User: A binder for this DsrE family protein from a Deltaproteobacteria bacterium faces a mixed surface: small hydrophobic side chains, tryptophans, acidic groups and exposed backbone. How does a nanobody cover the greasy parts while still giving the polar ones partners?

The target is: MAKIVVIISHGSNSDKSSIAMTIANAAKSGGHEVAVFLTSDAVYLAKHGYADSSVYRPFKGLEELVNSYLEAKGTMWACAPCVIHRGLKNEDMLEGVVVTGAGSLLEWIAAGAQTVCY

The starting nanobody is: QVQLVESGGGLVQPGGRLRLSCAASGFTSGSFYGQWYRQSPGTERELVAAITDDGSITDYGDSVKGRFTISRDNAKTTVYLEMNSLKPEDTATYYCSANGPYGPYWGRGTQVTVSS

Predicted structure:
């Protein structure tokens, strides 16, 4: 069992966010301790309704990937300065998303987390 | 082990000033995403101000912009809210919040009452 942070910097206009979320779901299913850290444009993945039309075959739709992860009680962070810069409010966020900063990432790294970046 | 303790609330006349403090302990890095919320009876808790871990970026609710200033002193692990030009509508319990990996930590709140 590993402790893993999946860092995502791309929004719905890239298959990288779909790849990253696919990995996050697979790691969560495999019983690993997982956090998804949404940075830059990826903070929009945490916004209600944003991902609903994004599909990069053969991956599942991006909305489905995000919802599956959160329904499985996956940890998901949205980068606070990135959220502020984009005018996003806490009420815009999907349930279970935590607006946080470097402190949360560093706490996991200090506890031995491996990082995977997209 | 994370604890947040607010202080500085009280009764003040319209146009007055107050400074709230939020002393935090128990964070590994010694810094955190800091926030002030407020709530009046019968209303939802609303964001007043937010400040990033290093203090470089701030955000404010529309109703307090230009009147309130959030700041921090990371050597003391403390977040402040300087409230100027206070109005009766600012009457509320003010809560400090700091986000950790699994969600927000909350202080117990401090009462601010603005009354003529």
């Amino acid at each position: 069992m590993a402790k893993i942070v999946v860092i995502i910097s791309h929004g719905s206009n890239s298959d990288k966010s779909s790849i990253a979320m696919t990995i996050a779901n697979a790691a969560k299913s495999g019983g690993h301790e997982v956090a998804v850290f949404l940075t830059s444009d990826a903070v929009y993945l945490a916004k209600h309704g944003y991902a609903d039309s994004s599909v990069y075959r053969p991956f599942k739709g991006l909305e489905e990937l995000v919802n599956s992860y959160l329904e499985a009680k996956g940890t998901m962070w949205a980068c606070a300065p990135c959220v502020i810069h984009r005018g996003l409010k806490n009420e815009d966020m999907l349930e279970g998303v935590v607006v946080t900063g470097a402190g949360s990432l560093l706490e996991w790294i200090a506890a031995g987390a491996q990082t995977v970046c997209y | 082990q994370v604890q947040l303790v607010e202080s500085g609330g009280g009764l003040v006349q319209p146009g007055g000033r107050l400074r709230l403090s939020c002393a935090a302990s128990g964070f590994t890095s010694g810094s955190f995403y800091g926030q002030w919320y407020r709530q009046s009876p019968g209303t939802e808790r609303e964001l007043v101000a937010a400040i990033t871990d290093d203090g470089s970026i701030t955000d404010y609710g529309d109703s307090v912009k230009g009147r309130f200033t959030i700041s921090r002193d990371n050597a003391k692990t403390t977040v402040y809210l300087e409230m100027n030009s206070l109005k009766p509508e600012d009457t509320a319990t003010y809560y400090c919040s700091a986000n950790g990996p699994y969600g927000p930590y909350w202080g117990r709140g401090t009462q601010v009452t603005v009354s003529s």

Expert: The structures and binding outcomes here are all computed, and none has been measured. Numbering runs sequentially along each chain, without an antibody scheme.

At the start, the binder's CDR2 rests on target Pro81 and Ile84 and hydrogen-bonds to the backbone of target Gly103. CDR3 runs past target Val98 to Thr100 and reaches Trp77 and Trp108. This is the working design, and substitutions always refer to the binder.

User: What is the expected outcome of Tyr33→Asp, Asp59→Lys, Gly100→Asp and Pro101→Gln together?

Expert: Binding is likely much impaired, with no reliable pose. Tyr33 in CDR1 covers target Ala80 and Val99, Asp59 touches Ile84, and Pro101 lies against both target tryptophans. Trading rings for polar groups may spoil that packing, but no single substitution can be blamed.

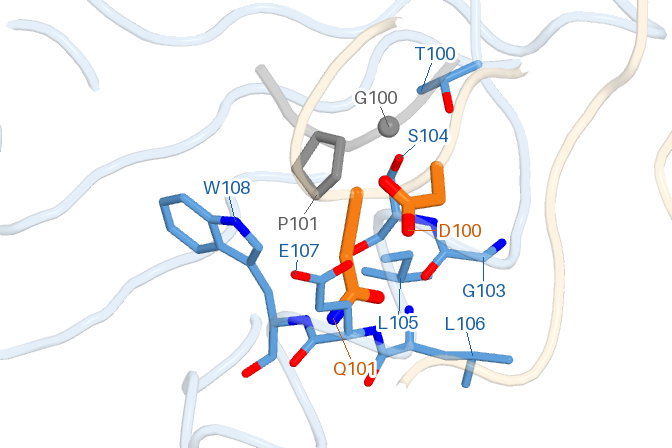
Pro101→Gln and Gly100→Asp overlaid on the earlier pose near target Ser104, Glu107 and Trp108, with old side chains gray, new ones orange and target residues blue. Each close-up shows one of several predicted models, with close polar atoms joined by dashes; the discussion ignores those that don't recur across predictions.

User: Does the Thr58→Phe mutant retain, exceed or fall short of the working design's binding?

Expert: It is predicted to fall far short, and no dependable pose emerges. Thr58 in CDR2 only grazes target Ile84, so the contacts don't explain a loss this large.

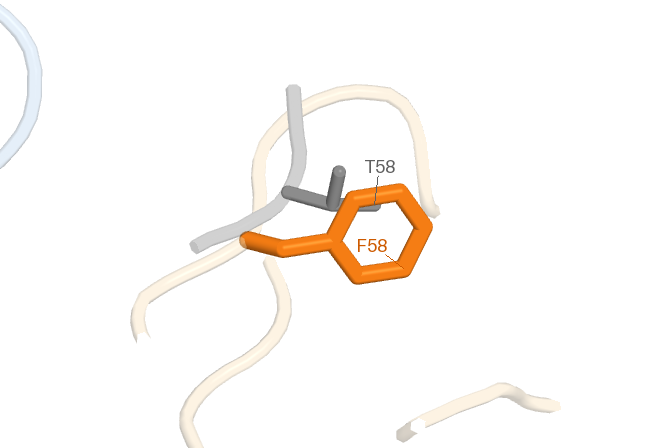
Thr58→Phe, with no target residue near enough to draw.

User: Does a mutant with Thr52→Asn, Asp53→Asn, Asp59→Ile and Gly103→Ile bind less well?

Expert: Yes, far less well by prediction, and its placement is uncertain. Three of these alter CDR2 contacts: Thr52 with target Pro81, Asp53 with the target backbone, and Asp59 with Ile84. The fourth adds bulk to CDR3 beside target Val98. Their effects can't be separated.

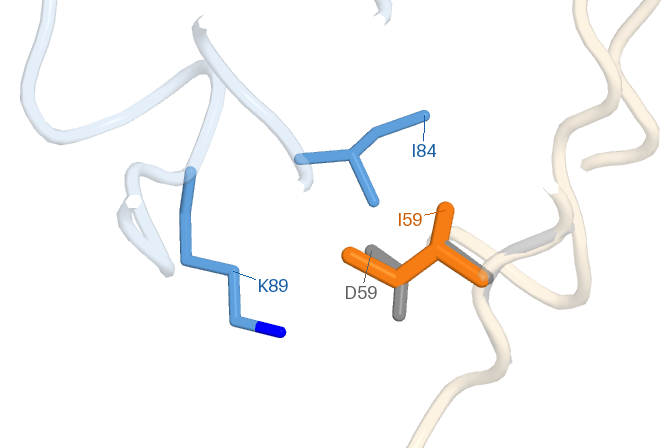
Asp59→Ile overlaid on the earlier pose beside target Ile84 and Lys89.

User: What is expected from Gly30→Ser, Ser31→Asp, Asp53→Glu and Ile57→Leu?

Expert: Binding is likely much weaker, with no settled pose. The two CDR1 positions have no steady contact to lose. In CDR2, the acid that bonds to target Gly103 grows longer, and the side chain on target Pro81 and Ile84 changes its branching. Either could disturb the fit, though neither is isolated here.

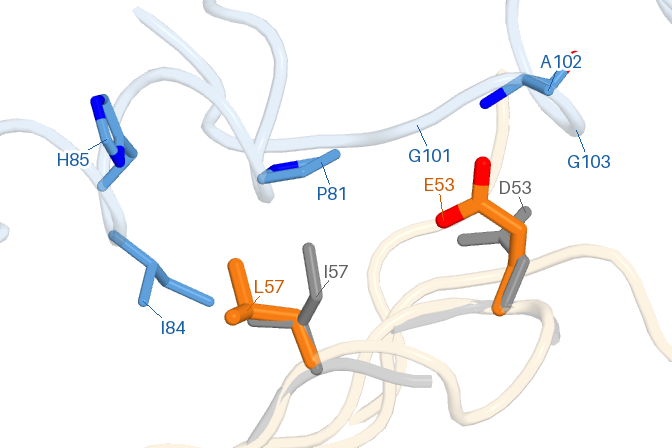
Asp53→Glu and Ile57→Leu overlaid on the earlier pose near target Pro81, Ile84 and Gly103.

User: Where does Asn99→Ala stand against the working design?

Expert: Its predicted binding falls far short, without a credible pose. Asn99 in CDR3 packs against target Val98 and Val99, and its side chain hydrogen-bonds to the Val99 backbone. Alanine cannot make that bond and offers less surface.

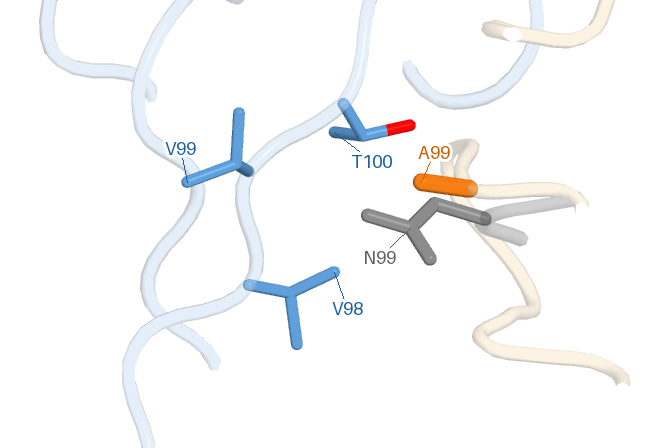
Asn99→Ala overlaid on the earlier pose beside target Val98, Val99 and Thr100.

User: Does Asn99→Asp bind less well than the working design?

Expert: Yes, far less well in the model, again with no reliable pose. Aspartate keeps the shape but replaces a hydrogen-bond donor with a negative charge. That suggests the target backbone needs the neutral amide, and that filling the space is not enough.

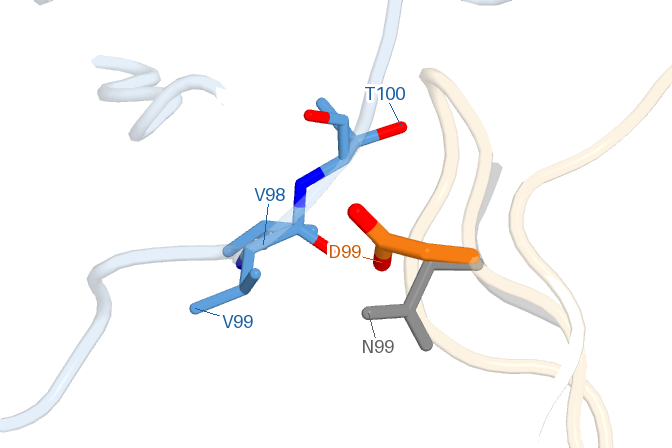
Asn99→Asp overlaid on the earlier pose beside target Val98, Val99 and Thr100.

User: What is the forecast for Asp53→Phe?

Expert: Binding is likely much impaired, and the pose is unresolved. Asp53 accepts a hydrogen bond from the backbone of target Gly103, near the start of a helix, where free NH groups often suit an acid. A phenyl ring cannot accept that bond and may crowd the spot.

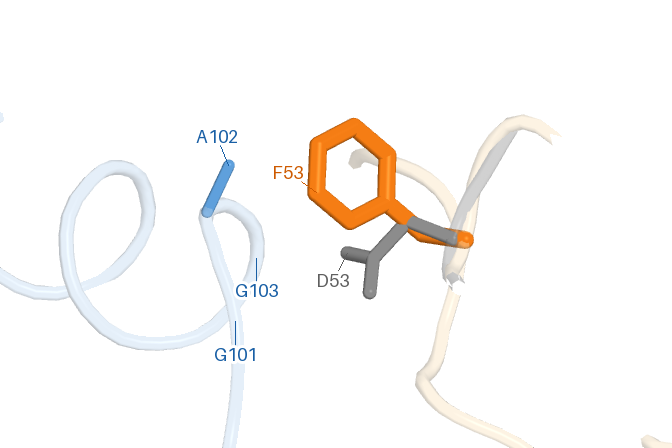
Asp53→Phe overlaid on the earlier pose near target Gly101, Ala102 and Gly103.

User: Does Ser29→His retain, exceed or fall short of the working design?

Expert: It is predicted to retain about the same binding. Ser29 in CDR1 just brushes target Gly103, while histidine reaches Glu107 and packs against it. This peripheral contact apparently adds little, and Ser29 stays.

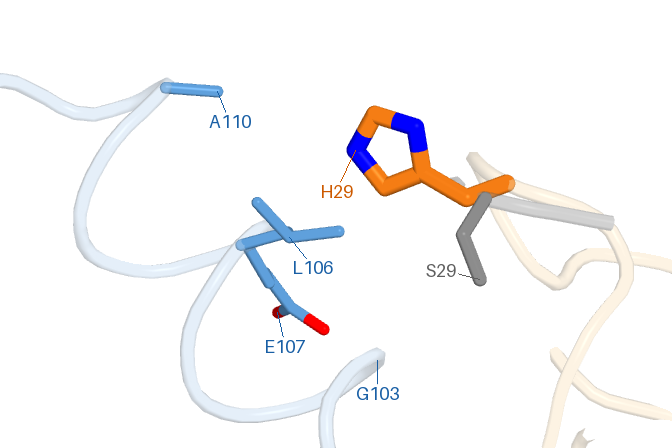
Ser29→His near target Gly103 and Glu107.

User: Does the Thr52→Val mutant bind less well?

Expert: No, it is predicted to bind better. Thr52 touches target Pro81, and valine touches both Pro81 and Ala80. Swapping a hydroxyl for a methyl preserves the branched shape and plausibly suits this nonpolar patch. Val52 joins the working design.

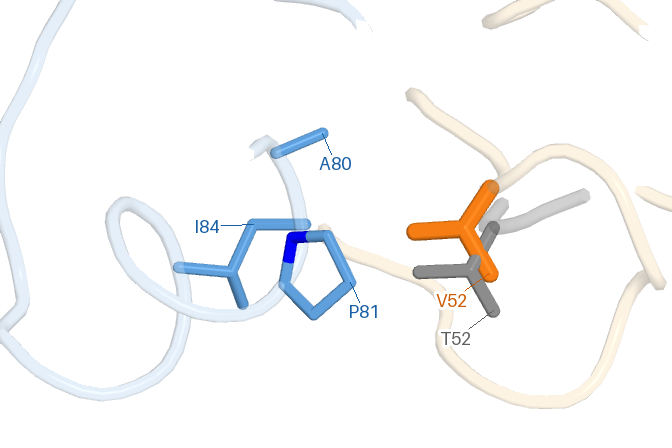
Thr52→Val beside target Ala80, Pro81 and Ile84.

User: What is expected of Ser29→Leu, Tyr33→Phe, Asn99→Asp and Gly100→Asp together?

Expert: Binding is likely much weaker, with no trustworthy pose. Tyr33 loses its hydroxyl by target Ala80 and Val99, and two acids enter CDR3 next to target Val98. Asn99→Asp was very damaging alone and may suffice here, so this says little about the others.

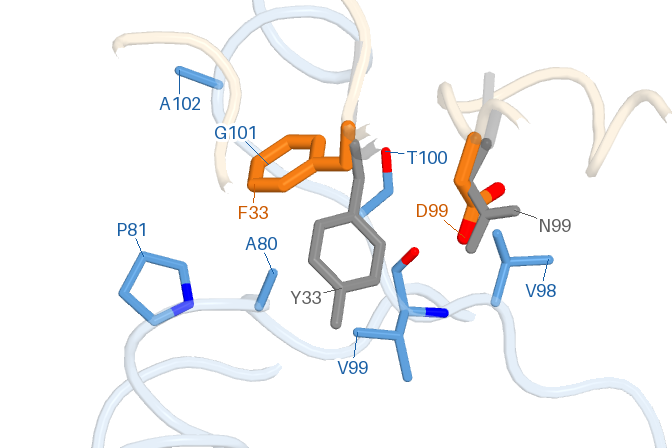
Asn99→Asp and Tyr33→Phe overlaid on the earlier pose near target Ala80, Val98 and Val99.

User: How does Asn99→Met compare with the working design?

Expert: It falls far short in predicted binding and finds no convincing pose. Methionine could in principle pack against target Val98, but it cannot replace the amide's bond to the Val99 backbone. Like alanine and aspartate, it lacks a side-chain donor, which may be the common cause.

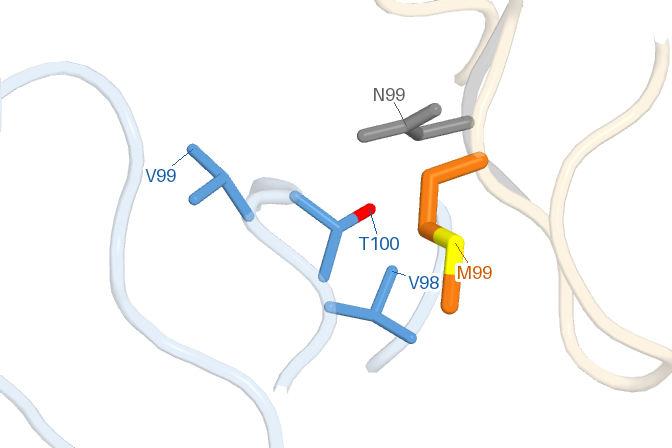
Asn99→Met overlaid on the earlier pose beside target Val98, Val99 and Thr100.

User: Does Thr28→Ser bind less well?

Expert: No, about as well by prediction. Thr28 in CDR1 skims target Glu107, whereas serine hydrogen-bonds to it, and binder Tyr33 gains contact with Ile84. An exposed hydrogen bond competes with water, which may explain the lack of benefit. Thr28 stays.

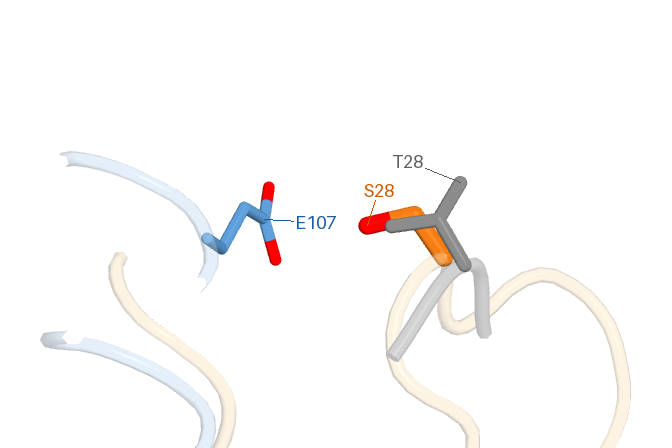
Thr28→Ser beside target Glu107.

User: What is the expected outcome of Ser31→Leu?

Expert: Binding is likely improved. Ser31 in CDR1 hardly reaches target Gly103, but leucine packs against it. Glycine has no side chain, so it leaves a flat spot that a larger nonpolar group can cover. The backbone of binder Gly100 also gains a hydrogen bond to target Ser104, and both changes may help. Leu31 is carried forward.

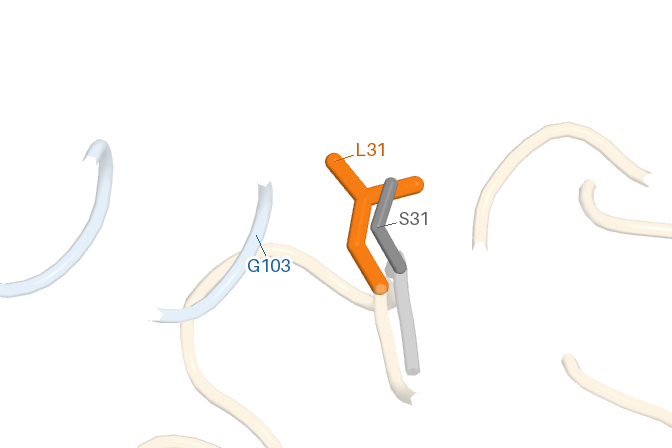
Ser31→Leu beside target Gly103.

User: Does Ile57→Val retain, exceed or fall short of the working design's binding?

Expert: It is predicted to exceed it. Both side chains sit against target Pro81 and Ile84, so the contacts don't account for the gain. Valine, one carbon smaller, may simply fit more easily. Val57 enters the working design.

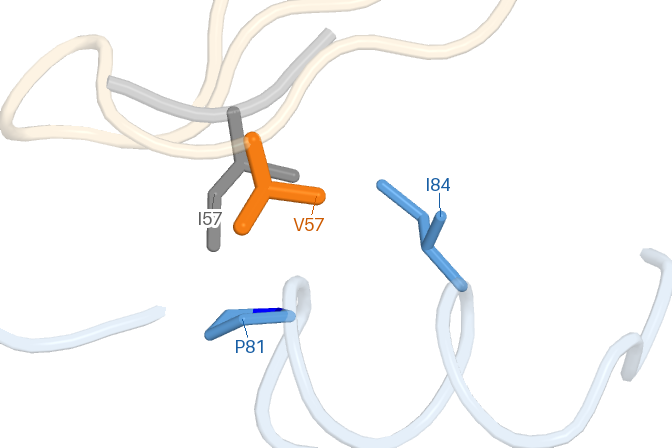
Ile57→Val beside target Pro81 and Ile84.

User: Does Asp53→Glu on its own bind less well?

Expert: Yes, far less well in the model. Aspartate touches target Gly101 and bonds to the Gly103 backbone, while glutamate bonds to the backbones of Gly101, Ala102 and Gly103.

Other contacts appear too, including binder Tyr102 with target Lys3. But Val52 leaves target Ala80, Pro101 loses its backbone bond to Trp77, and Tyr102 loses its bond to Trp108. The longer side chain seems to shift the binder, at a cost that outweighs the local gains. Asp53 stays.

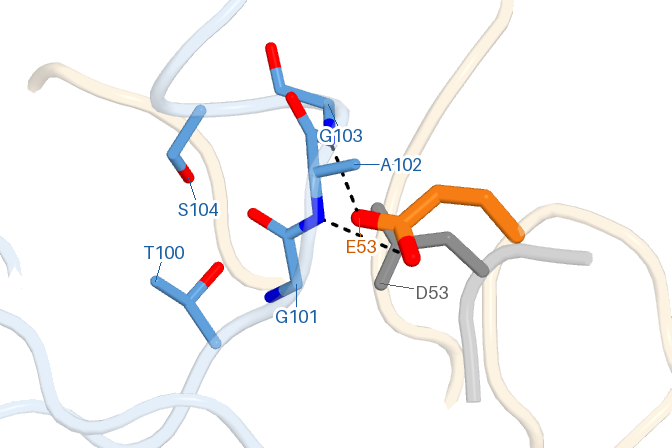
Asp53→Glu beside target Gly101, Ala102 and Gly103.

User: What is expected from Tyr33→Val, Asp59→Val, Asn99→Val and Gly100→Tyr?

Expert: Binding is likely much impaired, with no clear pose. The mutant removes the ring over target Ala80 and Val99, the acid beside Ile84 and the amide at position 99. It also puts a large ring where Gly100 bonds to target Ser104. Losing Asn99 is a plausible cause, but the others may contribute.

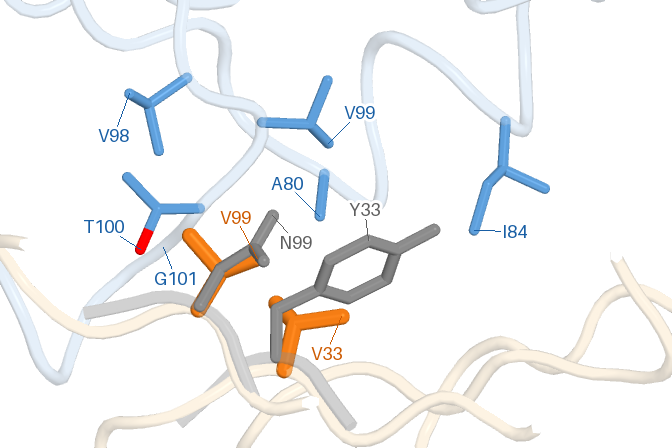
Asn99→Val and Tyr33→Val overlaid on the earlier pose near target Ala80, Val98 and Val99.

User: Where does a mutant with Gly34→Ala, Asp53→Glu, Pro101→Thr and Pro104→Arg stand?

Expert: It is predicted to exceed the working design's binding, and all four substitutions are kept. Thr101 preserves the backbone bond to target Trp77 and gives up packing on Trp108, but adds hydrogen bonds to Ser104 and Glu107, which proline's side chain cannot make. Pro104 has no steady contact, whereas Arg104 lies against target Asn90 and forms a salt bridge with Glu91. Framework Tyr37 also engages Glu91.

Glu53 again bonds to three backbone positions, this time with the Trp77 and Trp108 hydrogen bonds intact. Position 34 has no steady contact before or after. Some packing is lost, including binder Val57 on target Pro81. No substitution earns the credit alone, and glutamate's value evidently depends on its company.

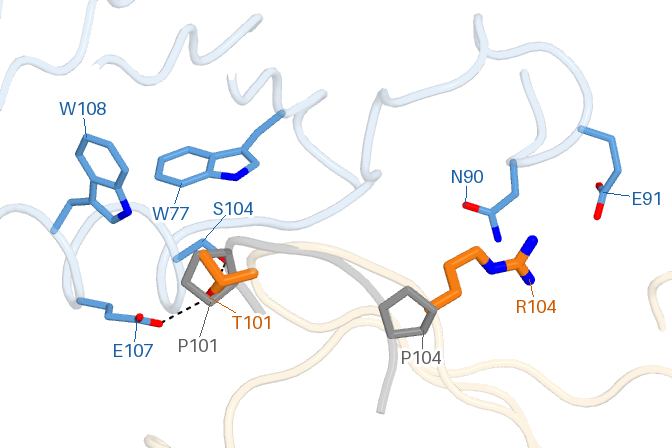
Pro101→Thr and Pro104→Arg near target Trp77, Asn90, Glu91, Ser104 and Glu107.

User: Which design is best overall, and what does this target want?

Expert: That last mutant is best, with a confidently modelled interface and predicted binding far better than the start. It carries Ser31→Leu, Gly34→Ala, Thr52→Val, Asp53→Glu, Ile57→Val, Pro101→Thr and Pro104→Arg.

Its sequence is: QVQLVESGGGLVQPGGRLRLSCAASGFTSGLFYAQWYRQSPGTERELVAAIVEDGSVTDYGDSVKGRFTISRDNAKTTVYLEMNSLKPEDTATYYCSANGTYGRYWGRGTQVTVSS

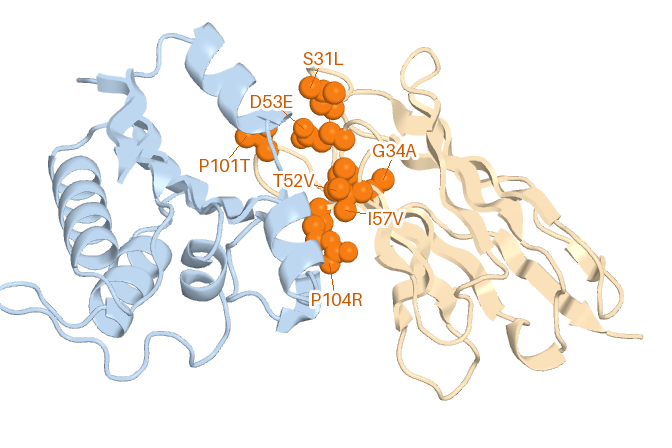
The final complex, with the target pale blue, the binder pale orange and side chains that differ from the start as orange spheres.

The predictions favor compact nonpolar side chains at binder positions 52 and 57, against target Ala80, Pro81 and Ile84, and leucine at 31 over target Gly103. Tyr33 covers the same hydrophobic patch, though it is never varied alone.

For the exposed target backbone, they favor asparagine at binder position 99 and an acid at 53. That acid is aspartate, unless glutamate comes with the accompanying substitutions. In that combination, Thr101 supplies a hydroxyl for target Ser104 and Glu107, and Arg104 a positive charge for Glu91. Binder Tyr102 bonds to target Trp108, and Asp59 pairs with target Lys89.

The predictions argue against replacing Asn99, placing phenylalanine at 53 or 58, or counting on peripheral contacts with Glu107 from positions 28 and 29. They favor new hydrogen bonds only when the rest of the interface stays seated.